Scientist: The target is a cupin from Azospirillum: MSDARFGSLLEGLPAHPQPDEILTTLAALPGTRIERIVSTGQSSPDGFWYDQAWDEFVLLVAGAATLQVEGEGDRMLTPGDWALLPARTRHRVAATTASEPTVWLAVHVGEPAGEPG

The starting nanobody, numbered sequentially, is: QVQLQESGGGLVQPGSSLRLSCAASGFTFSGRYMHWVRQAPGKGPEWVSSIEPDGSSTNYATSVKGRFSISRDNPSKTLYLQMNSLRPEDSAVYYCARERSSGFSFLPFSKEYRGQGTQVTVSS

Backbone model:
Amino acid sequence: MSDARFGSLLEGLPAHPQPDEILTTLAALPGTRIERIVSTGQSSPDGFWYDQAWDEFVLLVAGAATLQVEGEGDRMLTPGDWALLPARTRHRVAATTASEPTVWLAVHVGEPAGEPG
Amino acid sequence: QVQLQESGGGLVQPGSSLRLSCAASGFTFSGRYMHWVRQAPGKGPEWVSSIEPDGSSTNYATSVKGRFSISRDNPSKTLYLQMNSLRPEDSAVYYCARERSSGFSFLPFSKEYRGQGTQVTVSS
Repeated sequence: MSDARFGSLLEGLPAHPQPDEILTTLAALPGTRIERIVSTGQSSPDGFWYDQAWDEFVLLVAGAATLQVEGEGDRMLTPGDWALLPARTRHRVAATTASEPTVWLAVHVGEPAGEPG
Repeated sequence: QVQLQESGGGLVQPGSSLRLSCAASGFTFSGRYMHWVRQAPGKGPEWVSSIEPDGSSTNYATSVKGRFSISRDNPSKTLYLQMNSLRPEDSAVYYCARERSSGFSFLPFSKEYRGQGTQVTVSS
């Protein structure tokens, strides 16, 4: 029997800007977590950098964003653009457009196991 | 369910010190970056400080560097912020926040990953 699941990253998007990003876990597999992230204009505050101990691959599916990797220039991302961020790569999101939802697919590899409830 | 509870805030005079505490449960505390963030009325949230899971490295916003010190005690699942030489502009609700596993924005300000906050008011 198949436990296959189906969905669309482009369904259920907010019609209006939201106070926070909307996060949906799509798959939680051994060593790998896949999620959808929806931004409606949120961005990293000045001085904040992600510095994760695990690898992350992200794909921008809709909208627009500016990604900063420490020591490199700004990167404008549009639909179809992706980034592979190895462990301990300091990065931040400088901007996401407020004119439409920005939809990301994120794949986390080597993230510490889930927490007991 | 992540649970974070901040304490130690209060009303103090400029130049005073305060020590904030954050009790954590519902996740592997020693495996996560922890942050302090603050929010003044009518303003967006502001990152203050971060500390690595084992406590080996710390970072601070330029506005607090040299005055604030973040620390953690992993056996007791407690995060601390020592605030020295307090100024009126440090007045805010201070939140303890857990590293979110993902995201391309500042997710430690999300209500799912922070506590209810503790008020710090610095006035003459």

Colleague: All structures and binding changes here are computed predictions, not observations.

Scientist: Would S105D strengthen the binder's grip?

Colleague: No, the predicted grip weakens. In CDR3, Ser105 hydrogen-bonds to target Glu21 and, through its backbone, Tyr50. Aspartate may repel Glu21, though the variant cannot be placed reliably.

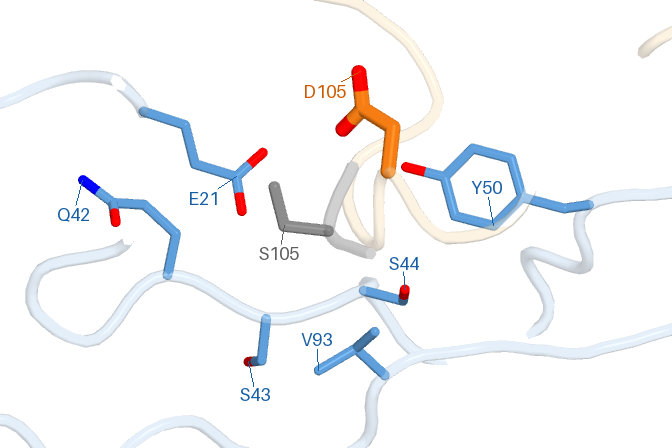
S105D overlaid on the earlier pose near target Glu21 and Tyr50, with the old side chain gray, the new orange and the target blue. These views use one predicted model apiece and draw its polar contacts as dashes; the text counts only contacts that most of the models share.

Scientist: What would you expect from K111R?

Colleague: Expect roughly unchanged binding. Neither side chain at this CDR3 position keeps contact with the target.

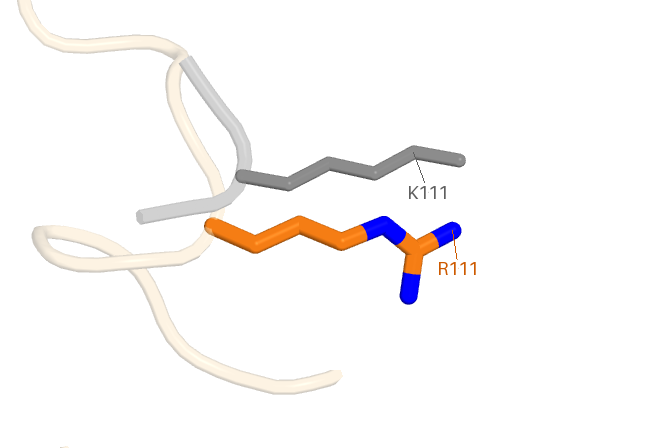
K111R, with no target residue close enough to draw.

Scientist: Would T28Q, S101L, S102G and F106H make a stronger or weaker candidate?

Colleague: Neither, by prediction. Gln28 and His106 gain backbone hydrogen bonds to target Glu115 and Glu21, while Leu101 stays peripheral. Losing Ser102's bonds to target Glu35 and His108, and Ser105's to Glu21, may cancel those gains.

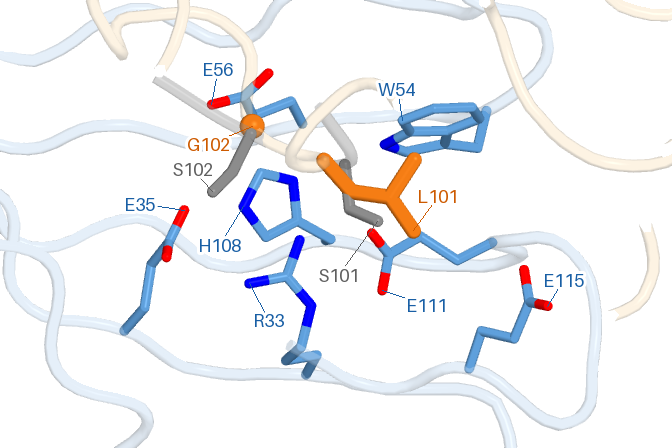
S101L and S102G near target Arg33, Glu35 and His108.

Scientist: Would R32Y, S57F, E99Q and F104V tighten the grip?

Colleague: Yes, predicted binding strengthens, making this the running best. Tyr32 rests against target Glu115, Phe57 covers target Trp49, Asp51 and Arg90, and Gln99 hydrogen-bonds to target Tyr50. Val104 keeps part of phenylalanine's hydrophobic site, target Val58, Val93 and Trp104, and binder Arg100 gains a salt bridge to Glu111. No single change can take the credit.

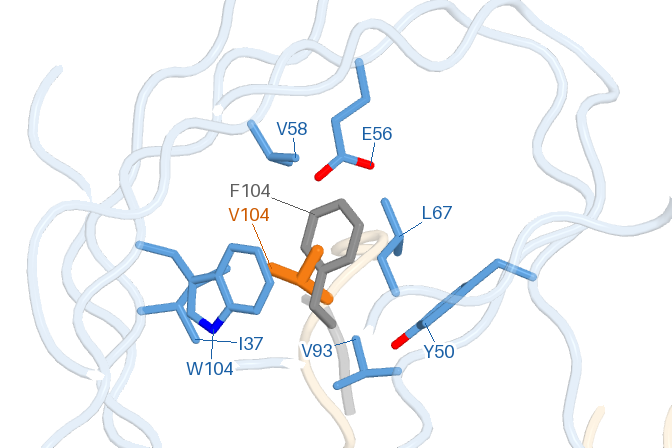
F104V among target Val58, Val93 and Trp104.

Scientist: What should Y33M, F57S, V104L and L107S do?

Colleague: Expect little difference. Met33 adds target Phe48 to its Tyr50 contact, and Leu104 keeps valine's partners. Ser57 trades broad packing for a hydrogen bond to target Asp51, while Ser107 largely gives up target Glu21 and Leu23. Gains and losses may balance.

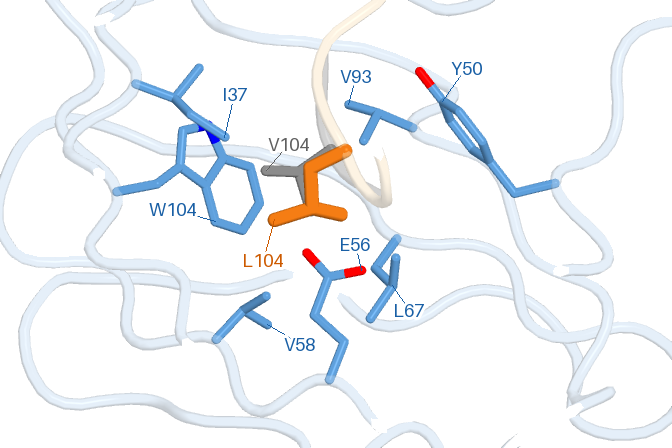
V104L near target Val58, Val93 and Trp104.

Scientist: Is a variant with F27K, N59D, G103F and F109D stronger or weaker?

Colleague: Weaker, the prediction suggests, with no dependable pose to explain it. Phe27 and Phe109 only graze the target, but Asn59 engages target Phe48 and Trp49, and Gly103's backbone bonds to target Glu56 and His91. A bulky ring may not fit there.

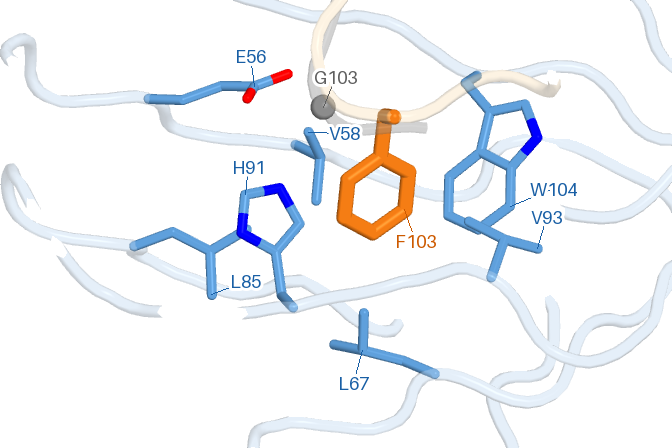
G103F near target Glu56 and His91.

Scientist: Would F57S alone strengthen binding?

Colleague: No, predicted binding stays about level. A hydrogen bond to target Asp51 apparently compensates for this CDR2 ring's packing against Trp49, Asp51 and Arg90. The running best keeps Phe57.

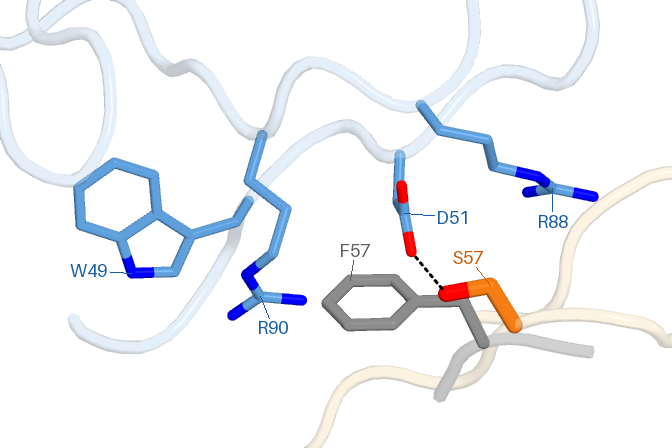
F57S beside target Trp49, Asp51 and Arg90.

Scientist: What would you expect from Y33M alone?

Colleague: Expect much stronger binding, and a new running best. In CDR1, tyrosine contacts target Tyr50, whereas flexible methionine also reaches Phe48. Binder Glu52 gains a bond to the backbone of target Asp51, although some other polar contacts go. Better local fit is a plausible reason, and the three changes previously accompanying Met33 seem to mask its benefit.

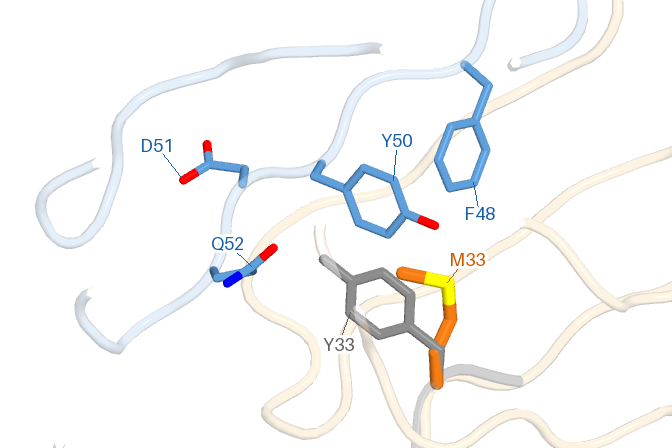
Y33M beside target Phe48 and Tyr50.

Scientist: Would S105P be a stronger or weaker candidate?

Colleague: Far weaker, as modelled. Ser105 lies against target Leu23 and Ile37, with a backbone bond to Tyr50, and proline loses all three. Its rigid ring and missing amide hydrogen may disrupt the loop.

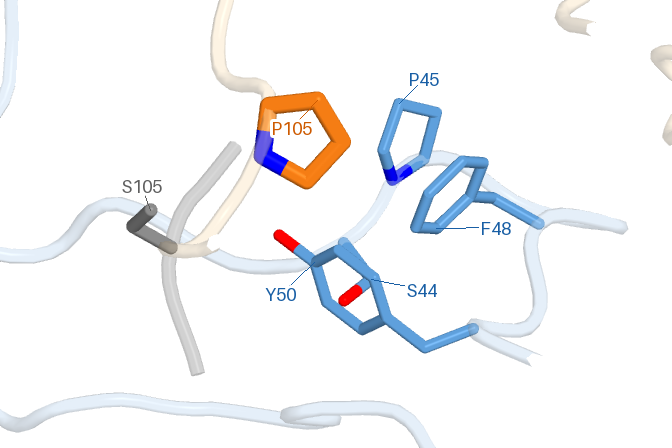
S105P near target Phe48 and Tyr50, with the old binder overlaid on the new pose.

Scientist: Would S50K improve the grip?

Colleague: No, the predicted grip weakens sharply. In CDR2, Ser50 sits against target Phe48, while lysine only brushes Trp49 and Asp51. Binder Met33 loses Phe48 too, suggesting that a long, charged chain suits this aromatic patch poorly.

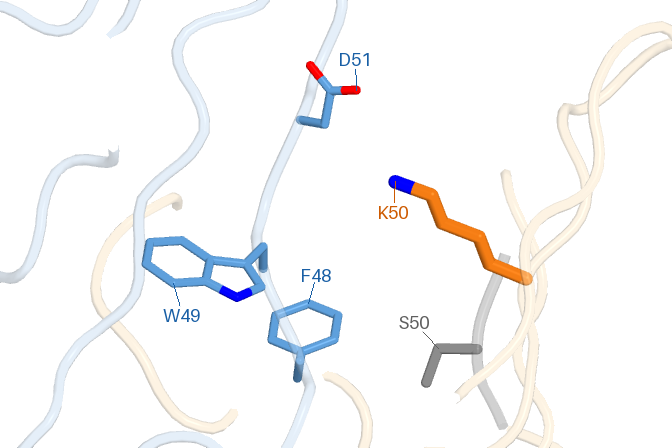
S50K near target Phe48, Trp49 and Asp51.

Scientist: What do you expect with D54S?

Colleague: Expect much weaker binding. Binder Asp54 forms a salt bridge with target Arg88, whereas serine makes no lasting contact. Neighbouring Ser56 also loses its bond to that arginine, so the charge probably anchors this part of CDR2.

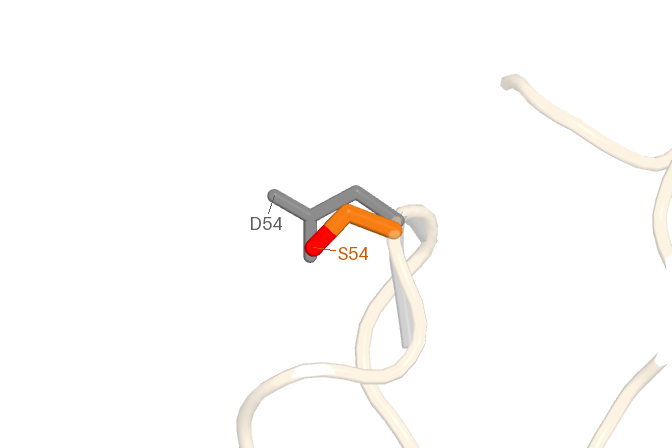
D54S, with the old binder overlaid on the new pose and no target residue close enough to draw.

Scientist: Is E52D stronger or weaker?

Colleague: Much weaker, by prediction. The shorter side chain loses Glu52's bond to the backbone of target Asp51 and sits near that residue's negative charge. Repulsion seems to outweigh a new salt bridge to target Arg88.

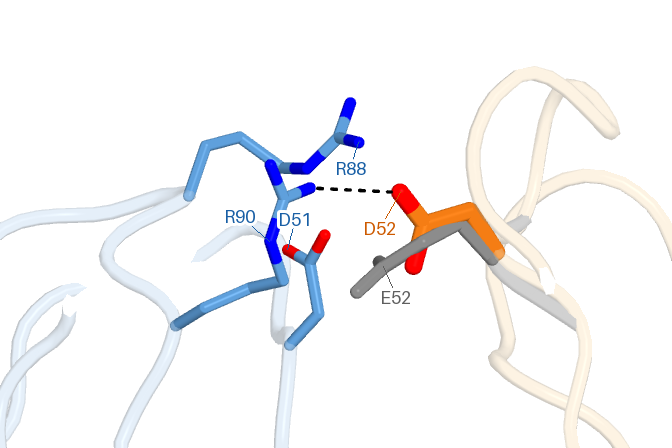
E52D near target Asp51 and Arg88, with the old binder overlaid on the new pose.

Scientist: Would E52Q, R100H, G103M and V104Y strengthen the hold?

Colleague: No, predicted binding falls steeply, and the pose moves. Gln52 loses the bond to target Asp51, His100 the salt bridge to target Glu111, and Met103 the backbone bonds to target Gln52, Glu56 and His91. Tyr104 leaves valine's hydrophobic partners. Crowding in CDR3 is plausible, but no change is isolated.

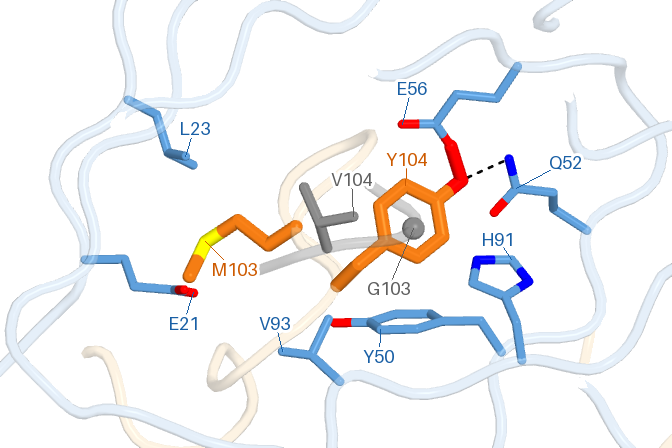
V104Y and G103M near target Tyr50, Glu56 and His91.

Scientist: What would S102R do?

Colleague: Expect weaker binding. Ser102 bonds to target Glu35 and Tyr50, while arginine spreads over Tyr50, Gln52, Trp54 and His108, bonding to Gln52. It may displace its neighbours, since binder Arg100 loses its salt bridge and Ser101 its packing against target Trp54.

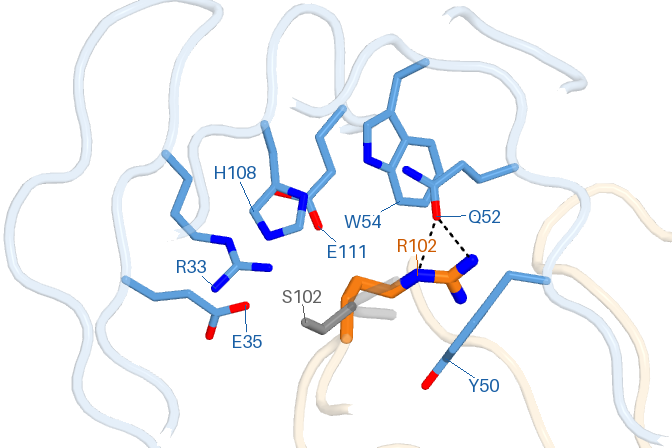
S102R among target Glu35, Gln52, Trp54 and His108.

Scientist: Would T28V, E52V, V104R and L107N be stronger or weaker together?

Colleague: Far weaker in the prediction, with a shifted pose. Val28 stays marginal, Val52 loses the bond to target Asp51, and Asn107 bonds to target Asp20 but leaves Glu21 and Leu23. Arg104 pairs with target Glu56, yet bringing charge into a largely hydrophobic site may be costly.

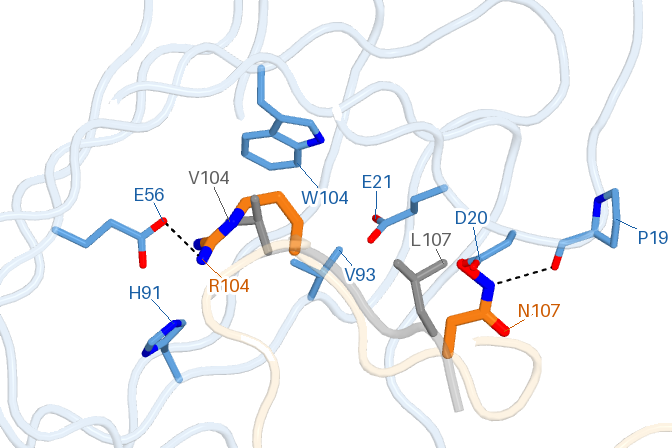
V104R and L107N near target Asp20, Glu56 and Trp104.

Scientist: Would S56G, F57V, S105T and F106P strengthen binding?

Colleague: No, computed binding is far weaker. Gly56 loses the bond to target Arg88, and Val57 loses nearly all the ring's packing. Thr105 adds a bond to target Tyr50, but Pro106 leaves target Pro45 and Phe48 for nearby residues as the binder shifts. Either loop could be responsible.

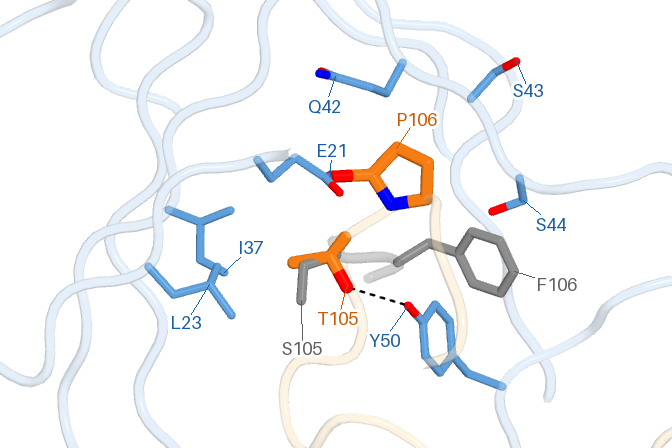
F106P and S105T near target Glu21, Ser44 and Tyr50.

Scientist: What would you expect from P53A, F57S, V104L and L107S?

Colleague: Expect much weaker binding. Ala53 loses proline's contact with target Trp54, and Ser107 sheds most of leucine's packing. Ser57 bonds to target Asp51 and Arg90, while Leu104 loses target Ile37. The latter three changes are those that seem to mask Met33's benefit, so P53A cannot take all the blame.

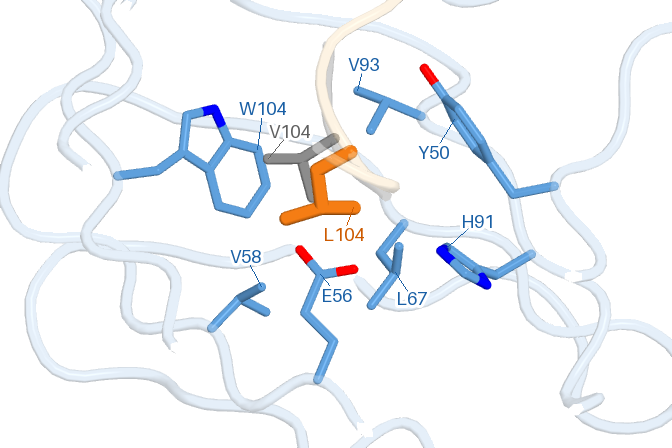
V104L among target Val58, Val93 and Trp104.

Scientist: Would E52N be a stronger or weaker candidate?

Colleague: Stronger, by prediction, and it becomes the running best. Like glutamate, asparagine touches and hydrogen-bonds to target Asp51. It is about the size of aspartate, which fares badly, so the likely advantage is bonding without a repelling charge.

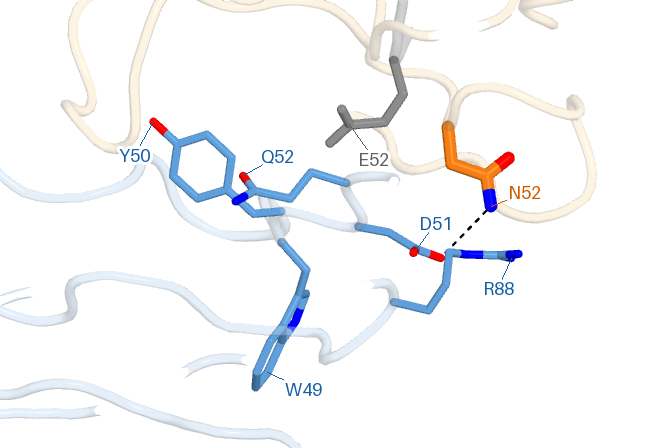
E52N near target Asp51 and Arg88.

Scientist: Which design is best overall?

Colleague: The one carrying R32Y, Y33M, E52N, S57F, E99Q and F104V. It is predicted to bind far better than the start, with a confidently modelled interface: QVQLQESGGGLVQPGSSLRLSCAASGFTFSGYMMHWVRQAPGKGPEWVSSINPDGSFTNYATSVKGRFSISRDNPSKTLYLQMNSLRPEDSAVYYCARQRSSGVSFLPFSKEYRGQGTQVTVSS

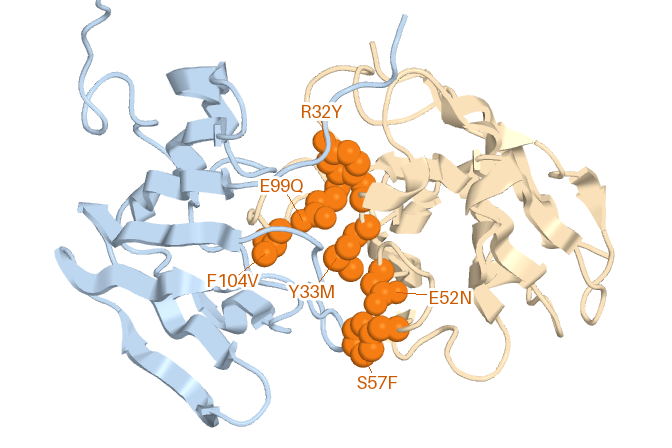
The final complex, with the target pale blue, the binder pale orange and the changed side chains as orange spheres.

Scientist: What does this target want from a binder?

Colleague: The predictions favor close packing around target Phe48, Tyr50 and Asp51, using flexible Met33, small Ser50 and aromatic Trp47 and Phe106 on the binder. They favor a neutral hydrogen-bonding side chain at binder position 52, facing Asp51, and an acid at 54, supported by Ser56, facing Arg88. Position 57 accepts phenylalanine or serine, at least where changed alone.

In CDR3, they favor small residues at 102, 103 and 105, whose backbones finally bond to target Tyr50 or Glu21, and a hydrophobic residue such as valine at 104. That loop's partners vary between designs, so its individual contacts are less certain. The predictions argue against lysine at 50, aspartate at 52, serine at 54, arginine at 102, and aspartate or proline at 105.